Shaping a minibinder for a bacterial DUF4160 protein

A phenylalanine in a loop is the only aromatic residue at this site on the target, a bacterial DUF4160 domain-containing protein. The rest of the site spans that loop and the helix before it. Every effect on binding described here, like every structure, is predicted by computation rather than measured.

Target sequence: MPTISMFYGIIIRMYCAPKEHAPSHFHAYYGDYKAVIDINNCELIEGELPKKQLRLVMAWAELHKEELAANWRLAMESELPFKIEPLK

Starting binder, 81 residues: GESPKAKLARTFLKVAKEFLSKKNYEKFMKKYSFEDVLEVFEEPKPKLEEALLGDMVAGIDPDRREDFVAIFKKFKEKAQQ

The two are predicted to dock like this:
């Protein structure tokens, strides 16, 4: 699962194997916390992050929503997603 | 199979479909062949690239154009790796 961004101790990764019915999503890691975030609405699907880190991830996802969607298309075609600028 | 750059160009066109209406995508594909798109990814073609990107962008809602251009640049970078 390739890393597509990192910021403030948070690692963002995207699954790159084909999926037929999965909603578009990415994974966020902070220490031992793991979360799955829906790209379309920037909301937590599964897992958890501490409140501060979740807010940072959601803000980053909103800023880069179109790039995340394009990366999801790459992943659906079994292609490596591109890196996205960290939250500044 | 297809070359890695040809596969990438087809994936880019699938992404472009999400930014263009069906009508505007069809209009674009009447003016440009897949080979024109692939050529932009295979080598530096600034005049072709400018024309192709400009025609796509004209068919995209103004509030999404900057994101689309950024995505195109990412696909170009990926093609050079």

The binder meets the target with its first and fifth helices. From the first, Lys7, Thr11, Lys14, Val15 and Phe19 lie along the target between Glu66 and Glu79. From the fifth, Arg64 pairs with target Glu66, Ile71 and Phe75 rest on the target helix, and Lys74 and Lys78 hydrogen-bond to the loop backbone on either side of target Phe82. Each variant is made from and compared with the working design, the best one up to that point.

What does Glu18→Phe do in the binder's first helix? It gives a far poorer predicted binder and is set aside. The glutamate only grazes target Arg73, and the variant cannot be placed reliably on the target. An acid may suit the arginine's surroundings better than a bulky ring, but so light a contact does not explain so large a loss.

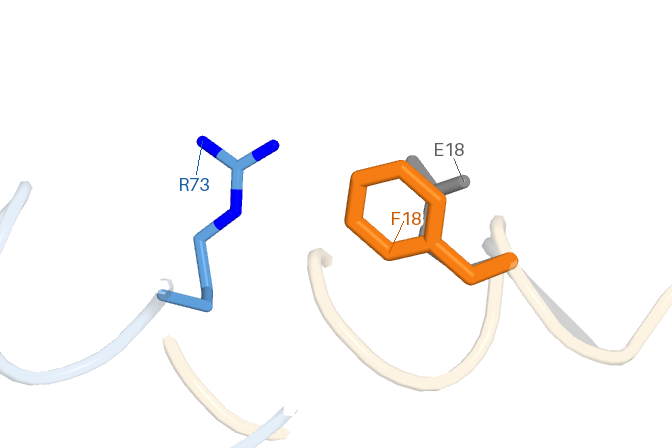
Glu18→Phe laid onto the earlier design's pose near target Arg73, with the old side chain gray, the new one orange and the target's residues blue. Throughout, dashed lines are the polar contacts of just the one model drawn; the text goes by what most predictions agree on, which may be fewer bonds.

How does Pro4→Arg fare, near the start of the same helix? The variant is a better predicted binder and becomes the working design. Proline has no lasting contact with the target, whereas arginine forms a salt bridge with Glu79 in the target loop, probably the source of the gain. Elsewhere, binder Leu8 settles against Glu79 and binder Glu18 pairs with target Arg73.

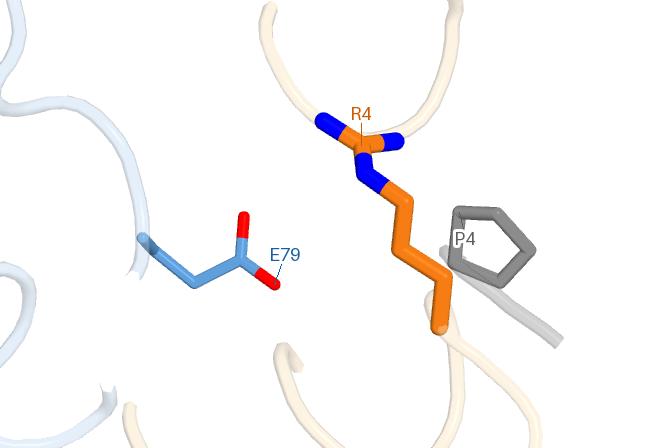
Pro4→Arg beside target Glu79.

What comes of Val15→Met, midway along the first helix? Predicted binding is about the same, so valine stays. Both side chains lie against target Ala70 and Arg73, and the longer one finds no new partner. Binder Arg4 fits closer to target Glu79, while binder Lys14 loses its hold on target Arg73 and Glu77, and binder Lys74 its backbone hydrogen bond.

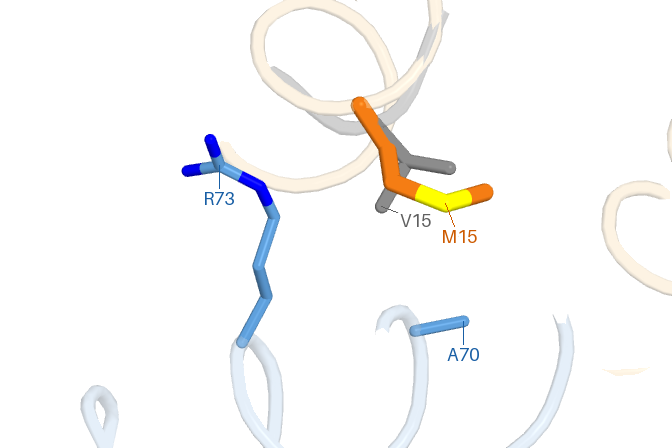
Val15→Met with target Ala70 and Arg73.

And Lys74→Tyr, in the fifth helix? This is a far poorer predicted binder, and it is dropped. The lysine lies against target Phe82 and hydrogen-bonds to the backbone of target Lys83. With tyrosine no dependable binding arrangement emerges, perhaps because a rigid ring cannot fit where the slender chain does.

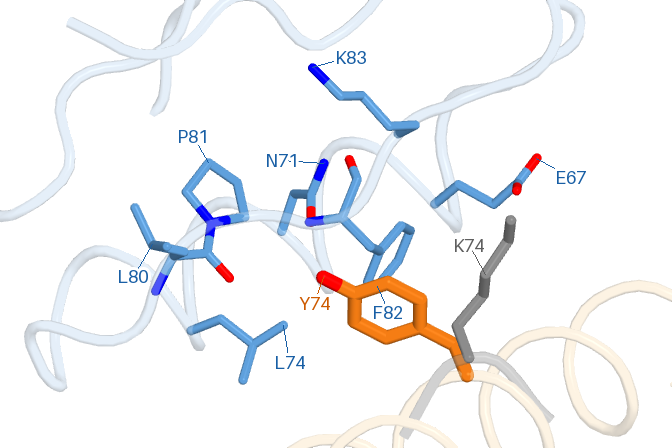
Lys74→Tyr overlaid on the earlier design's pose, among target residues including Leu80, Pro81, Phe82 and Lys83.

Does Val15→Leu change anything? It makes a comparable predicted binder and is not kept. Leucine covers target Ala70 and Arg73 as valine does, while binder Lys7 parts from target Glu77 and binder Thr11 from target Leu74. This position seems to accept a larger hydrophobic side chain without profiting from it.

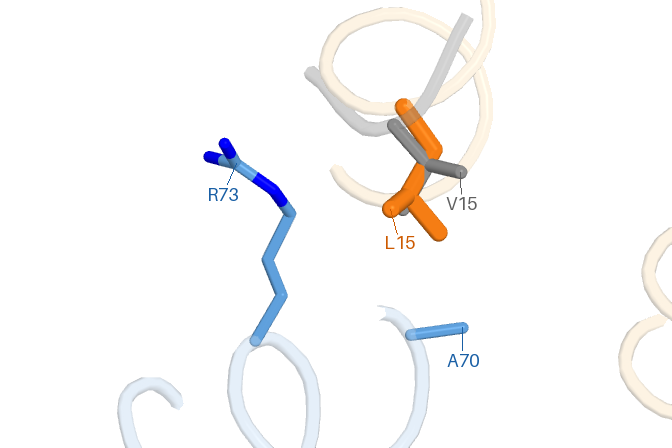
Val15→Leu with target Ala70 and Arg73.

What happens with Lys74→Arg, which preserves the charge? The result is a poorer predicted binder, so lysine remains. Arginine makes the same contact with target Phe82 and also bonds to the backbone of target Lys83. The contacts leave the loss unexplained, though positive charge alone is apparently not enough.

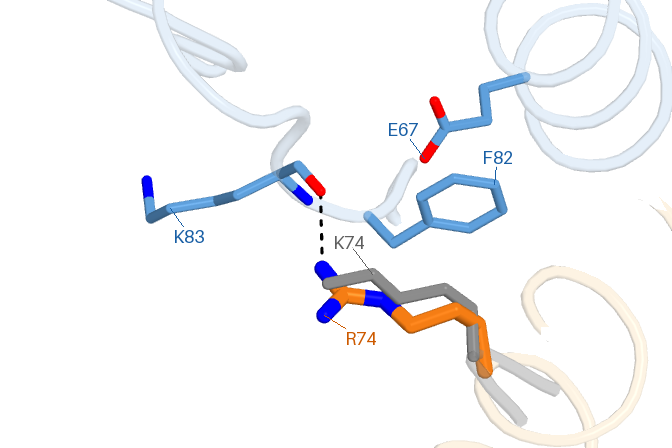
Lys74→Arg near target Glu67, Phe82 and Lys83.

What follows from Lys14→Glu, a charge reversal in the first helix? A far better predicted binder results, and it takes over as the working design. The lysine bridges to target Glu77 but also lies against the positive Arg73. Glutamate keeps the Arg73 contact, plausibly relieving a repulsion. Binder Arg10 now pairs with target Glu77 and binder Lys78 with target Glu79, although binder Lys74 loses its backbone hydrogen bond. Even on a largely acidic site, a residue's immediate neighbor may decide which charge suits it.

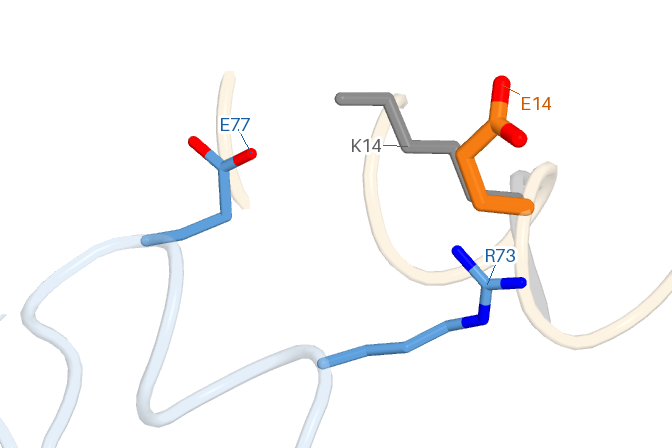
Lys14→Glu with target Arg73 and Glu77.

How do Arg10→Pro + Phe19→Ile + Ile71→Lys act together? They make a far poorer predicted binder, and none is retained. In the working design, Arg10 pairs with target Glu77, Phe19 touches target Glu66, and Ile71 sits on target Glu66, Glu67 and Ala70. The variant has no trustworthy modelled position. Proline may disturb the helix and lysine may bury a charge, but their effects cannot be separated.

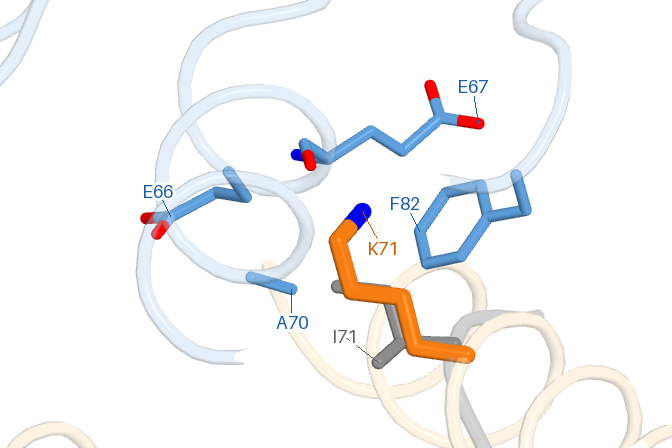
Ile71→Lys laid onto the earlier design's pose, with target Glu66, Glu67, Ala70 and Phe82.

What about Leu8→Pro + Ile71→Lys + Phe75→Trp? This too is a far poorer predicted binder and is discarded. The replacements alter binder Leu8 against target Glu79, binder Ile71 on the target helix and binder Phe75 against target Leu74, and no convincing complex forms. Sharing Ile71→Lys with the previous variant makes that replacement a suspect, though it is not tested alone.

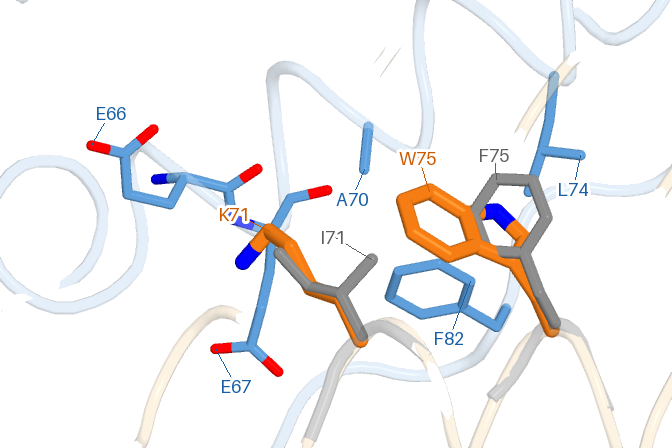
Ile71→Lys + Phe75→Trp on the earlier design's pose, with target Glu66, Glu67, Ala70, Leu74 and Phe82.

Where does Asp67→Thr, in the fifth helix, lead? It yields a better predicted binder and is carried forward. Aspartate brushes target Glu66, and threonine only skims Glu66 and Glu67, while binder Ile71 slips off Glu66. With no firm contact added, the likely benefit is the removal of a negative charge next to the target's glutamates.

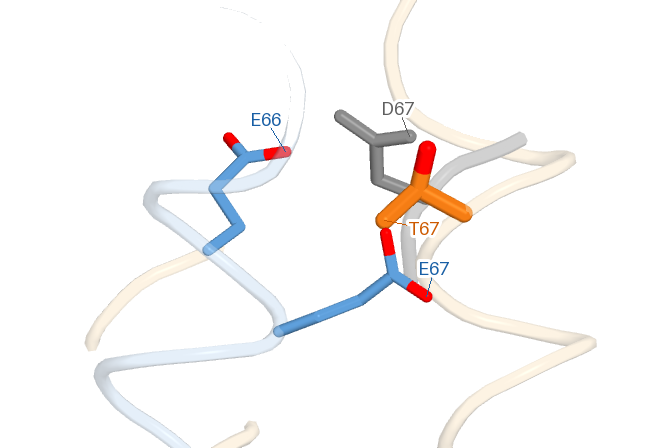
Asp67→Thr beside target Glu66 and Glu67.

How does Lys74→Asn compare? It is a poorer predicted binder, and lysine again stays. Asparagine still touches target Phe82, but binder Thr11 loses contact with target Leu74, and binder Lys78 no longer rests on target Glu79. Taken with tyrosine and arginine, this suggests that the position suits lysine's particular mix of reach, slimness and charge.

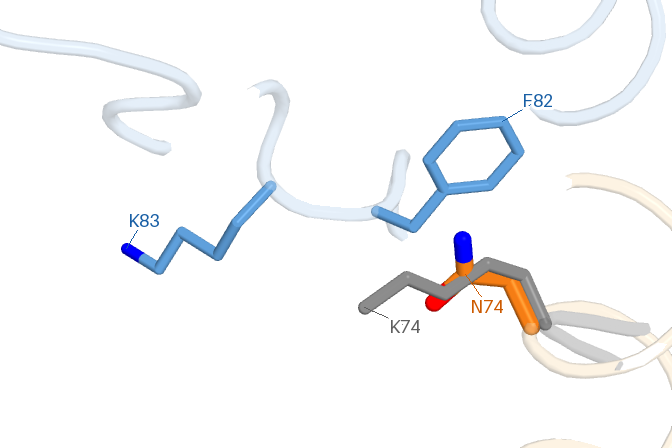
Lys74→Asn with target Phe82 and Lys83.

What is the effect of Arg4→Met? The variant is a poorer predicted binder, so arginine is kept. Its salt bridge to target Glu79 gives way to a glancing touch, and binder Leu8 and Lys78 stop leaning on that glutamate. Methionine is long and flexible but neutral, which points to charge as arginine's advantage over both it and proline.

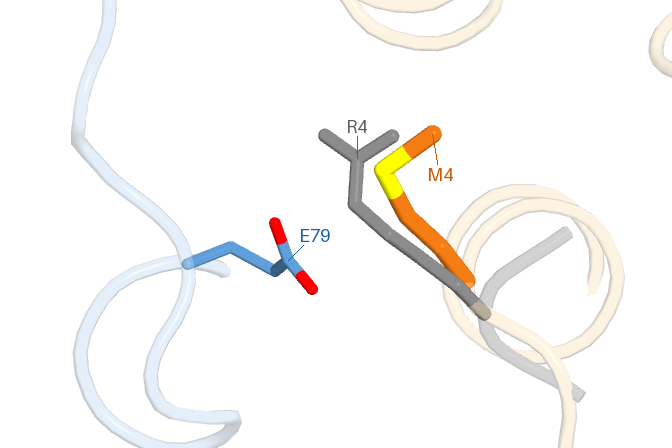
Arg4→Met beside target Glu79.

What do Glu14→Pro + Glu35→Lys + Ala70→Ser do to the binder? Together they give a better predicted binder, which becomes the working design. Binder Glu14 by now has a salt bridge to target Arg73; proline gives that up but stays against the arginine, and binder Thr11 gains contact with target Glu77. Binder positions 35, in the third helix, and 70, in the fifth, have no persistent target contact before or after. The contacts do not readily explain the gain, particularly as proline usually strains a helix, and no single replacement can take the credit.

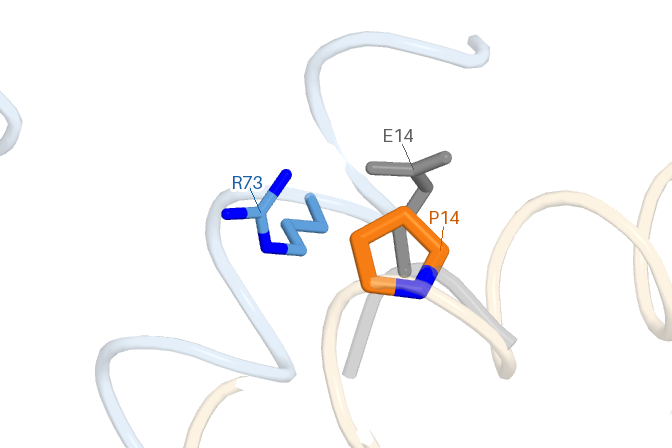
Glu14→Pro beside target Arg73.

How does the first helix take Thr11→Lys? The replacement produces a far poorer predicted binder and is rejected. Threonine nestles among target Arg73, Leu74 and Glu77. Lysine reaches only Glu77, forming a salt bridge, while binder Lys7 loses its backbone hydrogen bond there and its close fit against Glu77 and Glu79. A new charge pair seems not to make up for a compact side chain in this tight spot.

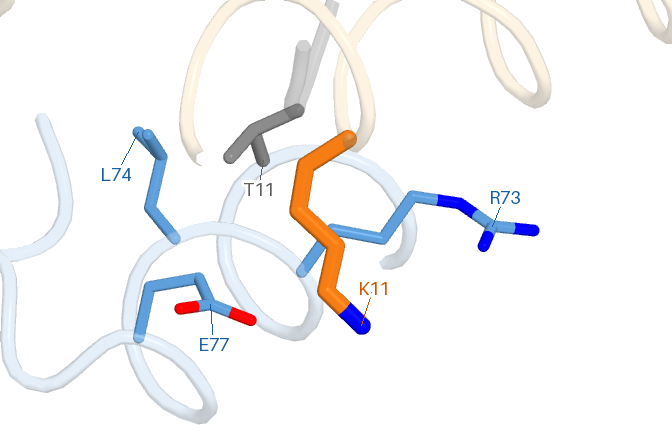
Thr11→Lys with target Arg73, Leu74 and Glu77.

And Leu8→Asp, one turn earlier? It is a far poorer predicted binder, and leucine stays. Where leucine rests on target Glu79, aspartate brings a like charge close. Binder Thr11, Phe75 and Lys78 pick up contacts, but salt bridges vanish from binder Arg4 and Lys7 to target Glu79 and from binder Arg10 to target Glu77. The added acid probably upsets this whole charge network.

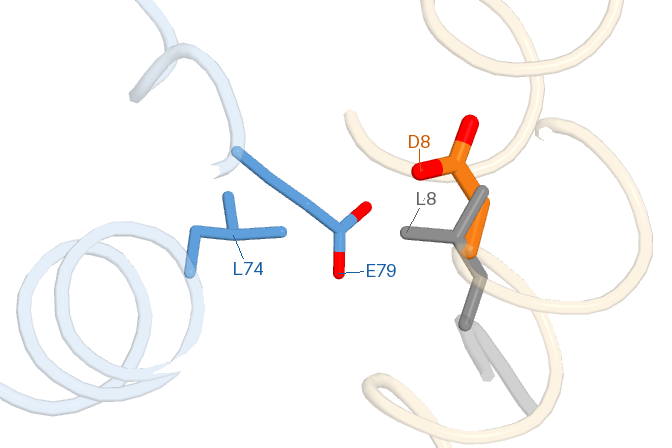
Leu8→Asp near target Leu74 and Glu79.

What does Lys78→Ala do near the end of the fifth helix? Predicted binding is essentially unchanged, and the working design keeps its lysine. That lysine lies against target Leu74 and Glu79 and hydrogen-bonds to the backbone of target Leu80, whereas alanine makes no stable contact. A residue can look well connected and yet apparently contribute little.

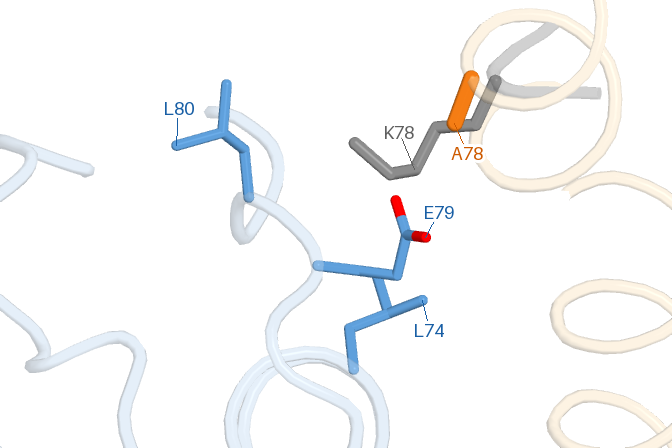
Lys78→Ala with target Leu74, Glu79 and Leu80.

How does Lys7→Met + Phe19→Trp + Lys78→Glu turn out? The combination is a far poorer predicted binder and is left behind. Beforehand, binder Lys7 bonds to the backbone of target Glu77 and pairs with Glu79, Phe19 meets target Glu66, and Lys78 lies by the target loop. Afterward the binder's placement is uncertain. Removing lysines and adding an acid near Glu79 is a plausible cause, although the bulkier tryptophan may also matter.

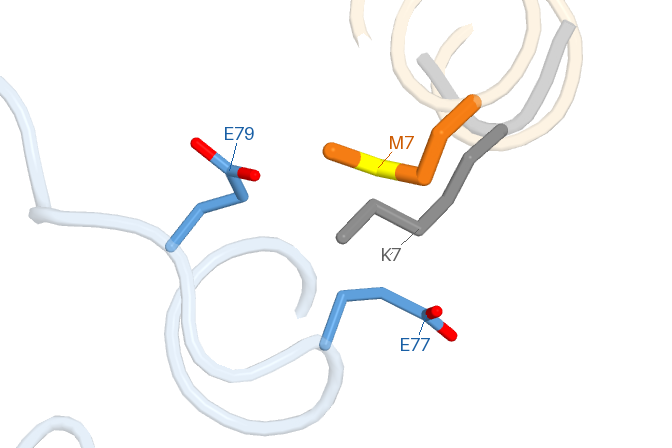
Lys7→Met with target Glu77 and Glu79.

What results from Lys7→Arg + Val15→Gln + Thr67→Leu? A far poorer predicted binder, so the working design stands. Arginine preserves the lysine's hydrogen bond and salt bridge, glutamine touches target Arg73 as well as Ala70, and leucine presses on target Glu66 and Glu67, which threonine only skims. However, binder Thr11 leaves target Leu74 and binder Ile71 leaves target Ala70. The larger side chains may loosen the central fit, but none can be singled out.

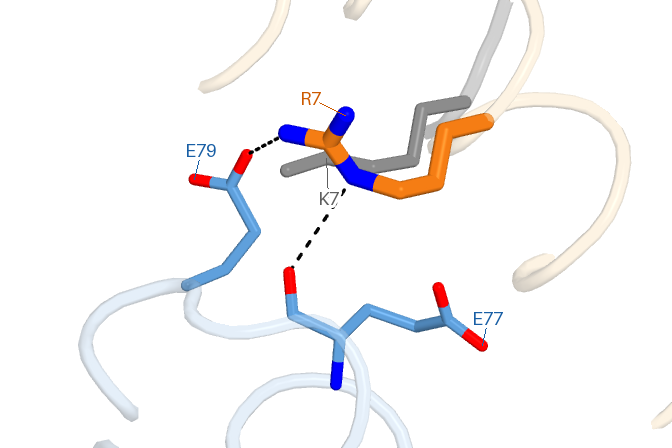
Lys7→Arg with target Glu77 and Glu79.

The best design overall carries Pro4→Arg + Lys14→Pro + Glu35→Lys + Asp67→Thr + Ala70→Ser. It is a far better predicted binder than the start, and its interface is modelled with confidence.

Final sequence: GESRKAKLARTFLPVAKEFLSKKNYEKFMKKYSFKDVLEVFEEPKPKLEEALLGDMVAGIDPDRRETFVSIFKKFKEKAQQ

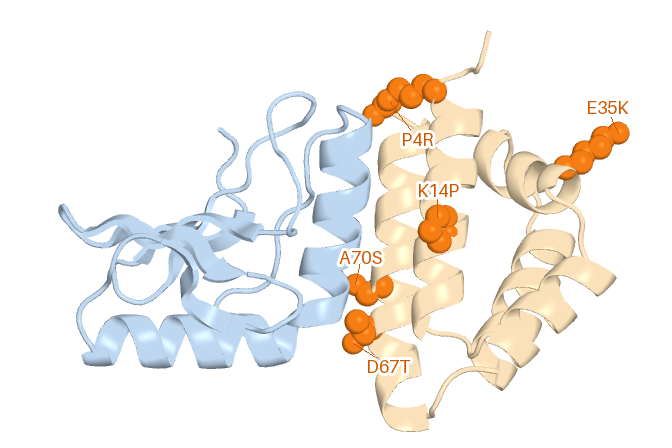
The whole final complex, with the target pale blue, the binder pale orange and the side chains that differ from the start as orange spheres.

Against this target, the predictions favor positive side chains facing Glu77 and Glu79, supplied by binder Arg4, Lys7 and Arg10, with nonpolar Leu8 among them. Beside target Arg73 the preference changes: the better designs have glutamate or proline in place of lysine at binder position 14, the proline tested only alongside other replacements, and they keep Glu18. Near target Glu66 and Glu67, they keep binder Arg64 and have neutral threonine in place of aspartate at position 67.

Between these charged patches, the favored binder has compact Thr11 and hydrophobic Val15, Phe19, Ile71 and Phe75, although the last three are changed only in combinations. Lysine is the preferred residue at binder position 74, against target Phe82, while position 15 tolerates methionine or leucine and position 78 tolerates alanine. The predictions argue against an acid at binder position 8, a long charged side chain at 11, phenylalanine at 18, and tyrosine, arginine or asparagine at 74.